# Interface review of a minibinder for a bacterial PIN domain-containing protein

Target sequence: MPGITFDAGGLIAVDRHERRITVLLARASETRARVTIPASVLAQAIRKPERQVRLARLIRQPTTDVIDLDRVDATHVGRLLAVSGTADIVDAHVVVCARRAHQRVVTSDPDDLLRLDPSLEVLVV

Starting minibinder: SSFFLELISAPKEQFERVMVKYLRKYEREIGVPEVEQMSDDELVALLQQIDLDAVFDEYEDNQEDGDPKIFLKALAEAIAAKAKQ

The predicted pose of the binder on its target:
């Protein structure tokens, strides 16, 4: 399968061991698909890491990339927010990461992501 | 407490060193003599060979209060078992 990028809703589904995401991750592992996690998304998903071991497990996989919100990406995020007339830094960082990796976004709520980029491919969980 | 935070936040190349750090921190409570007798470099080498997914599975199935020693004891036992192969 192609690689995937997670937003916070996607990671929360992993944390909760939800059926759709469990099947998706099994397929990703089987096919060695790349997984992208914007580091800004961790700020929304991590609360008690000792009770969120499924996130630690995902993050430590060899095929998982955690992408910092660095200076270059912060500039891209700012431009995207300006063009779209929106304010959610983390959603914009998800879009920037997914565009660069040519990946679909795993999300529980696609509307805000599609406002940032109507052409974005999503997997709703 | 800080074990799972460090496990999540450390760069991938430091993953085994984080685990060794906490195996040493809780060494008395874990009580696995084979691991206590190994060097840090021996532990790092064995950590690269064990079935870490099985360790995560055991913690996930048996954790209710988030005690890192449950994970670390399972980890130490997996290391000791691998060393005997």
């Amino acid at each position: 399968m192609p690689g995937i990028t997670f937003d916070a809703g996607g990671l929360i589904a992993v944390d909760r061991h939800e059926r759709r995401i469990t099947v998706l991750l099994a397929r990703a592992s089987e096919t060695r698909a790349r997984v992208t996690i914007p580091a800004s998304v961790l700020a929304q998903a991590i609360r008690k890491p000792e009770r969120q071991v499924r996130l630690a497990r995902l993050i430590r996989q060899p095929t998982t990339d955690v992408i910092d919100l660095d200076r270059v990406d912060a500039t891209h995020v700012g431009r995207l927010l300006a063009v779209s007339g929106t304010a959610d830094i983390v959603d914009a960082h998800v879009v920037v990461c997914a565009r660069r990796a040519h990946q679909r976004v795993v999300t529980s709520d696609p509307d805000d992501l599609l406002r940032l980029d109507p052409s974005l491919e999503v997997l709703v969980v | 407490s800080s074990f799972f935070l460090e496990l999540i936040s450390a760069p991938k190349e430091q993953f085994e060193r984080v685990m060794v750090k906490y195996l040493r921190k809780y060494e008395r409570e874990i009580g696995v003599p084979e691991v206590e007798q190994m060097s840090d470099d021996e532990l790092v080498a064995l950590l690269q060979q064990i079935d870490l997914d099985a360790v995560f599975d055991e913690y996930e199935d048996n954790q209710e209060d988030g005690d890192p020693k449950i994970f670390l004891k399972a980890l130490a036992e997996a290391i000791a078992a691998k060393a005997k192969q």

All structures and changes in binding described here were computed, and none was confirmed by measurement.

## The target's V53–R60 helix

The first design was P11W/F15Q. Binder P11 grazed target R60, and binder F15 lay against the same arginine. In silico, the pair lowered affinity sharply and was dropped. No reliable pose emerged, so neither lost packing nor added bulk could be singled out.

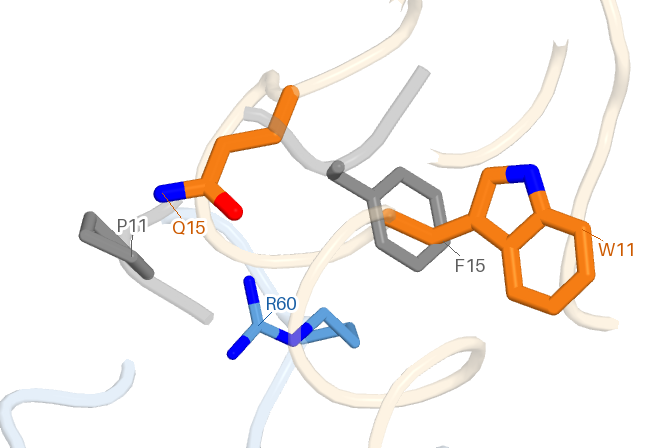
F15Q/P11W laid onto the earlier pose near target R60, with old side chains gray, new ones orange and target residues blue. The close-ups each come from a single predicted structure, whose polar contacts are dashed; a bond that most other predictions lack is treated as absent in the text.

F56W/Y59W enlarged two aromatics in binder helix 5. F56 had rested on target V53 and R57, while Y59 touched target V53 and hydrogen-bonded to the backbone of target E50. This binder was a stronger predicted hit than the start and became the running best. W56 reached target A56 and R60 as well, whereas W59 only brushed V53. Elsewhere, binder Q63 met target V53, and binder K12 gained a salt bridge to target D65 while losing its bond to target Q61. The broader ring at 56 plausibly covered more nonpolar surface, including the arginine stems, though neither substitution was tested alone.

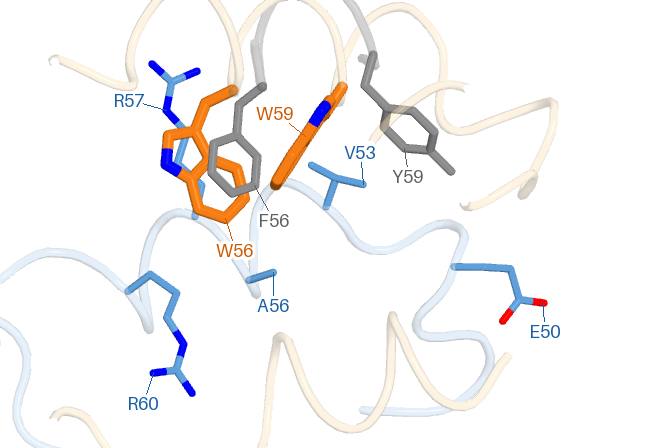
F56W/Y59W beside target E50, V53, A56, R57 and R60.

D53H/E60D/E64K changed the acidic face of helix 5. Binder D53 had paired with target R57, binder E60 with target R54 and R57, and binder E64 had bonded to the backbone of target R51. With these substitutions, predicted affinity fell steeply, and they were discarded. The complex could not be modelled with confidence. Removing acids, shortening another and adding a lysine probably suited this arginine-rich surface poorly.

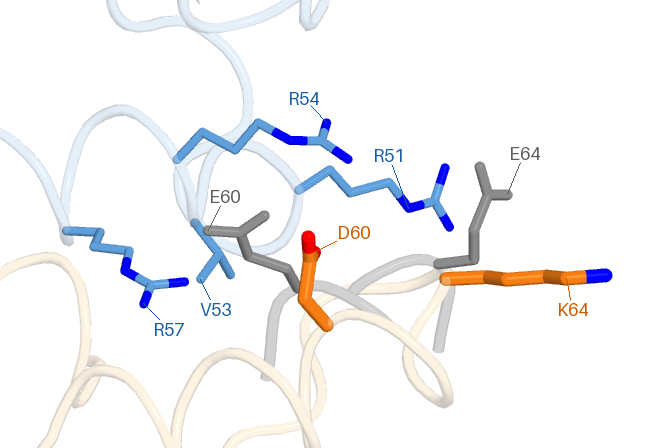
E60D/E64K laid onto the earlier pose near target R51, V53, R54 and R57.

## The target loops on either side of the helix

In F4D/P11S, the binder lost F4, which covered target P49 and E50, and P11, which grazed target R60. With both included, it was expected to underperform the running best by far, and neither was kept. The binder moved to a different pose, with D4 against target M1 and R27, and S11 just reaching target R20. A small charged residue was likely a poor partner for the proline ring at the original site.

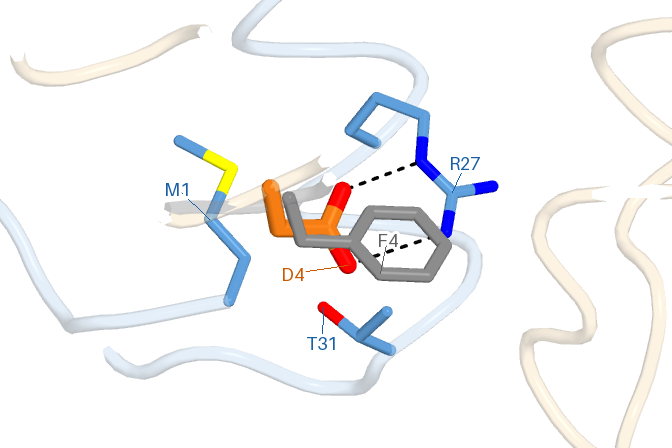
F4D near target M1, R27 and T31, with the old binder laid onto the new pose.

Q63H/G66Y came next. Binder Q63 had leaned on target R51 and V53 and bonded to the backbone of target Q52 and V53, while binder G66 hardly met target E50. For this variant, computed binding deteriorated greatly, leaving the running best unchanged. H63 made no lasting contact, and Y66 took over the packing on target R51 and V53. Binder F4, W56 and E60 each lost some packing, despite gains elsewhere. The tyrosine may have shifted the fit without replacing the glutamine's hydrogen bonds.

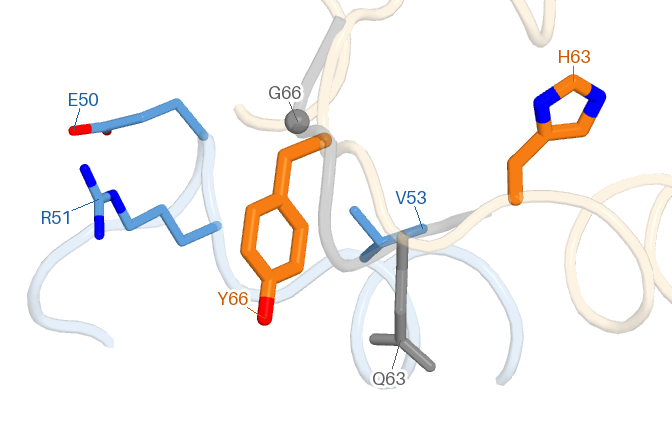
Q63H/G66Y near target E50, R51 and V53, with the old binder laid onto the new pose.

F4R/K12Y altered both flanks. Binder F4 sat on target P49 and E50. Binder K12, though close to the like-charged target R34, paired with target D65 and bonded to the backbone of target P62 and T64. Modelling gave this design far lower affinity, and it was set aside. It had no dependable pose. Tyrosine could not supply lysine's charge, and arginine put a charge on a partly nonpolar patch, so either might have mattered.

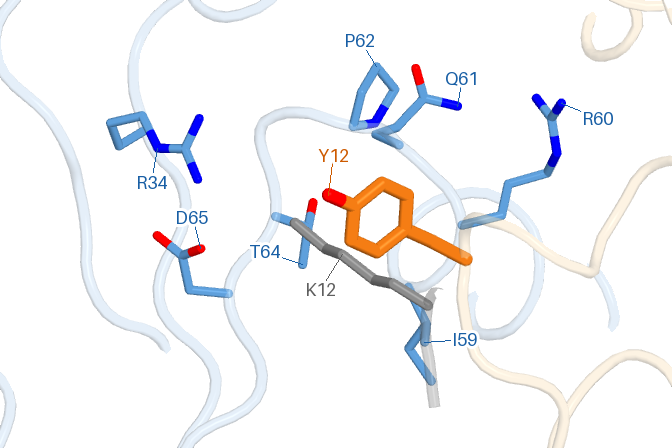
K12Y near target R34, I59, R60, Q61, P62, T64 and D65.

F4M/A10L changed the same phenylalanine on target P49 and E50, along with binder A10, whose backbone bonded to target R60. The result was a much weaker predicted hit and was not carried forward. M4 kept the old contacts and added target V53 and A56, and L10 kept the backbone bond. However, binder F15 came off target R60, and binder L7 and I8 changed partners. Leucine may have crowded the loop, but the contacts did not clearly explain so large a loss.

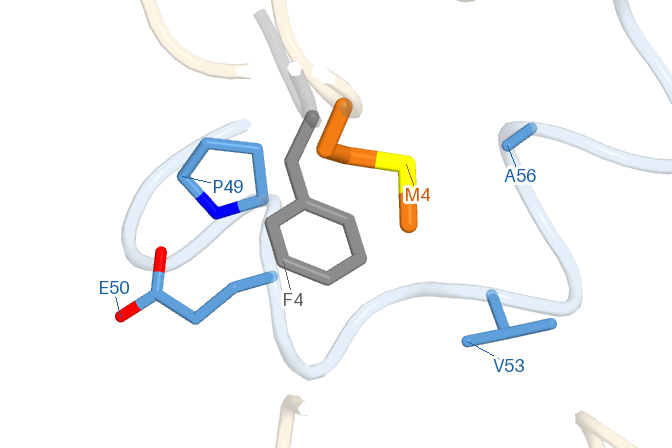
F4M against target P49, E50, V53 and A56.

L7V/K12I/Q63D touched several polar links. Binder L7 had packed against target A56 and used its backbone to bond to target R60. Binder K12 held target P62, T64 and D65, and binder Q63 held target R51, Q52 and V53. Predicted affinity dropped heavily, and the design was abandoned. No trustworthy pose remained. Isoleucine's inability to form the lysine's salt bridge was one possible cause among several.

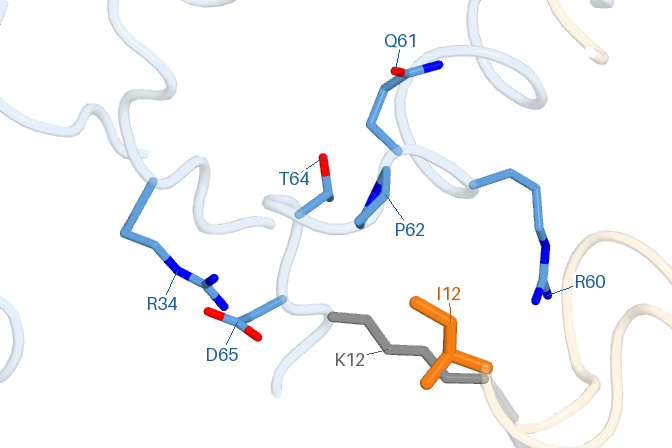
K12I laid onto the earlier pose near target R34, R60, Q61, P62, T64 and D65.

## The nonpolar patch around target P49

F4M/F71W combined methionine at the target P49/E50 contact with a larger ring in helix 6, where binder F71 touched target V53. This binder was expected to track the running best closely and did not replace it. M4 again added target V53 and A56, and W71 added target E50, while binder L7, I8 and Q63 each gave up a contact. Methionine thus appeared tolerable, casting suspicion on A10L in the earlier pair.

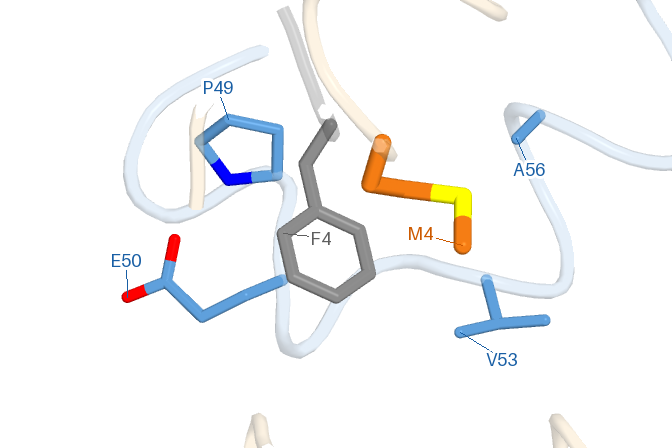
F4M beside target P49, E50, V53 and A56.

F4M/L5F/I8F reworked helix 1. Binder F4 had covered target P49 and E50, binder L5 had touched P49, and binder I8 had contacted target I46, P49 and A56. Modelled binding improved, and this became the running best. F8 kept the isoleucine's partners and extended to target L55 and I59. M4 held the phenylalanine's contacts, and F5 had no stable partner. Binder E6 gained a backbone bond to target R60, while binder Q63 lost its hydrogen bonds. Fuller coverage of the nonpolar patch by F8 was the likeliest explanation, although no design isolated it.

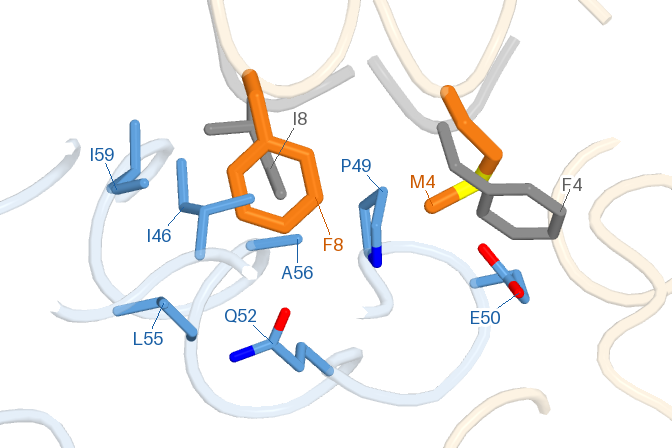
I8F/F4M among target I46, P49, E50, Q52, L55, A56 and I59.

## The rim around the target's arginines

S9E/A83H replaced binder S9, which skimmed target R60, and binder A83, which had no regular target contact. In silico, affinity was much lower, so the pair was left behind. E9 still only skimmed R60, forming no salt bridge, and H83 stayed clear of the target. Binder M4 gained target V53 as binder Q63 lost it, but these small shifts did not account for the result.

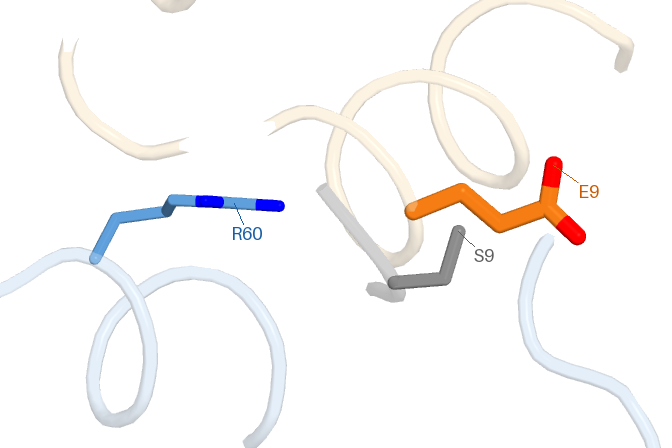
S9E next to target R60.

D53N/A81R neutralized binder D53, which held target R57 through a salt bridge and a backbone bond, and changed binder A81, which lay off the interface. The design was a comparable predicted hit, and the running best stood. N53 kept the backbone bond and exchanged the salt bridge for a hydrogen bond, while R81 found no partner. The charge was probably dispensable because binder D57 and E60 still paired with that arginine.

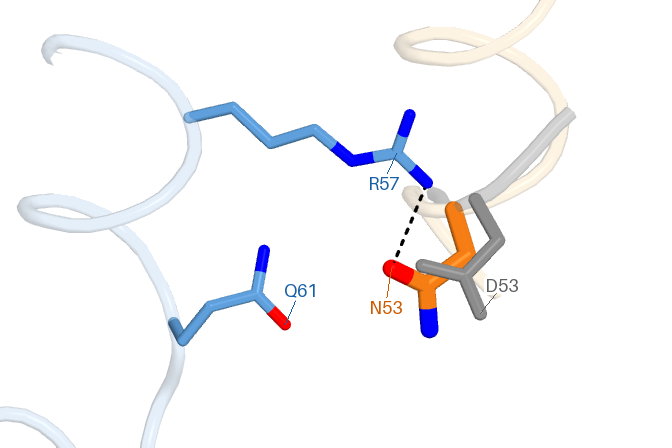
D53N near target R57 and Q61.

S2N/F15I/D53N changed binder S2, which made no steady contact, binder F15 on target R60, and binder D53 on target R57. Predicted affinity was essentially preserved, and the substitutions were not adopted. I15 still lay against R60, N53 again hydrogen-bonded to R57, and N2 remained free, though binder Q63 slipped off target V53. An aliphatic side chain apparently served as well as a ring at 15.

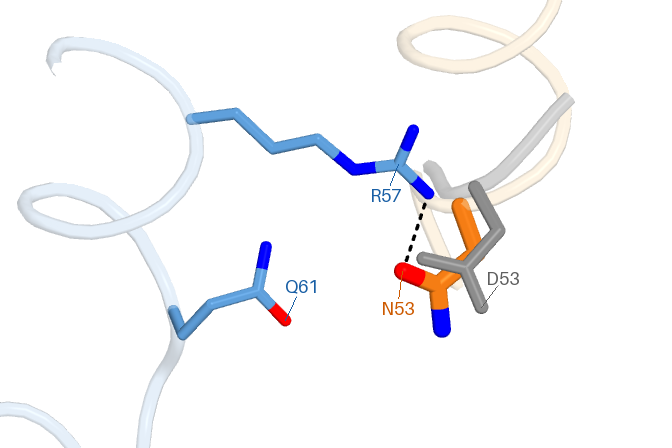
D53N alongside target R57 and Q61.

E64P/K84A replaced two binder residues that had no persistent target contact in the running best. With these included, the binder was expected to perform about as before, and the running best was retained. Neither new residue engaged the target, and only binder K12's packing on target P62 was lost. Proline often disrupts helices, but position 64 may have been near enough to the end of helix 5 to tolerate it.

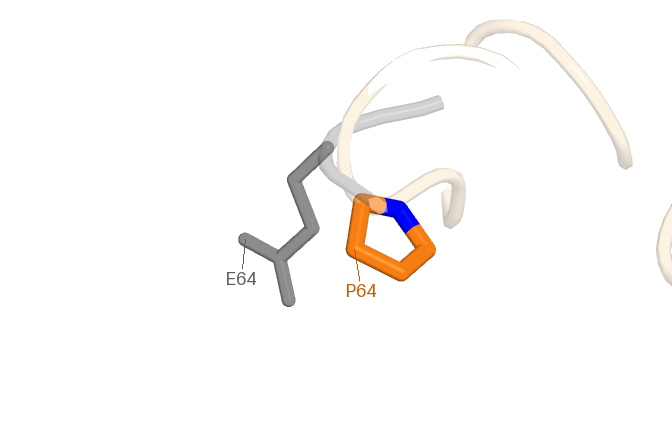
E64P, with no target residue close enough to be drawn.

F15I/E34V changed binder F15, the partner of target R60, and binder E34, away from the interface in helix 3. Computed binding persisted largely unchanged, so the pair was not taken up. I15 again rested on R60, and V34 made no contact. This supported the inference that position 15 needed nonpolar contact with the arginine stem more than an aromatic ring.

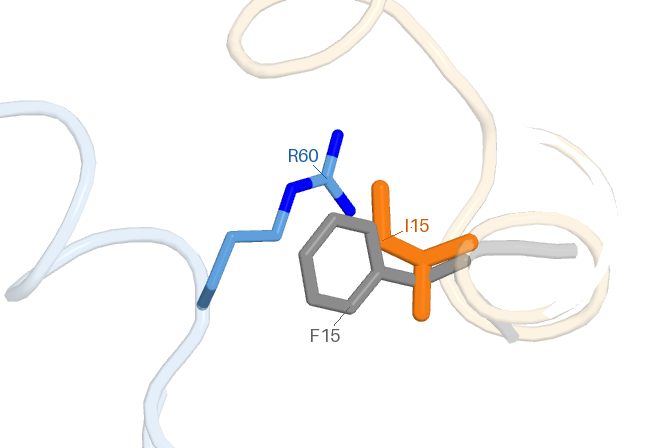
F15I against target R60.

S9E/L52W/Q63A changed binder S9 at the edge of target R60, binder L52 with no steady contact, and binder Q63 on target V53. Modelling indicated lower affinity, and the design was rejected. E9 again scarcely met R60, and neither W52 nor A63 engaged the target. Binder F5 reached target P49, but binder D53 lost its backbone bond to target R57, and binder E60 its packing on target R54. A loosened helix 5 may have contributed. S9E appeared in two weaker designs but was never tested alone.

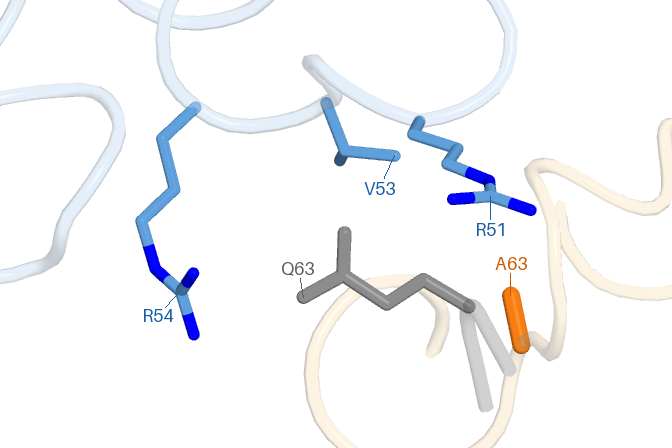
Q63A near target R51, V53 and R54.

## The interface as a whole

The best design carried F4M/L5F/I8F/F56W/Y59W. It was predicted to bind better than the start, with a confidently modelled interface.

Final sequence: SSFMFELFSAPKEQFERVMVKYLRKYEREIGVPEVEQMSDDELVALLQQIDLDAVWDEWEDNQEDGDPKIFLKALAEAIAAKAKQ

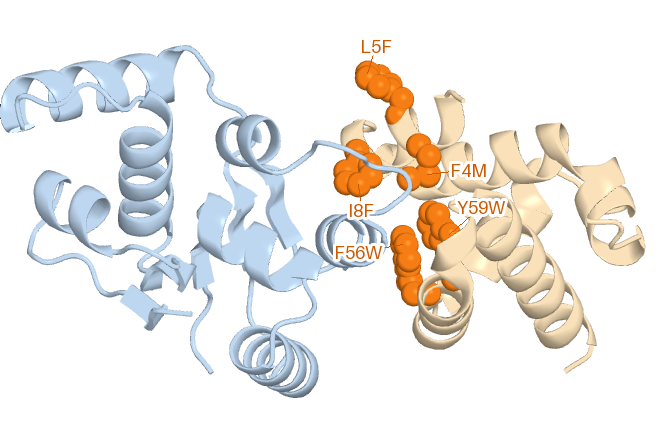
The whole final complex, with the target pale blue, the binder pale orange and side chains that differ from the start as orange spheres.

The predictions favored large nonpolar side chains at the center: phenylalanine at binder position 8 over target I46, P49, L55, A56 and I59, and tryptophan at binder position 56 across target V53, A56, R57 and R60. Binder position 4 suited methionine or phenylalanine against target P49, and position 15 suited phenylalanine or isoleucine against target R60. Binder W59 and Q63 lined target V53.

Around this core, the favored design kept binder D57 and E60 facing the target's R54/R57 pair, and binder K12 reaching target D65 and the nearby backbone. Binder position 53 accepted aspartate or asparagine, and the backbone of binder E6, L7 and A10 held target R60.

The predictions argued against a charge at binder position 4, loss of the lysine at 12, bulk at 10, 11 or 66, glutamate at 9, replacing Q63, and stripping the acidic face of helix 5. Each warning came from combined substitutions, so none was established for a single position.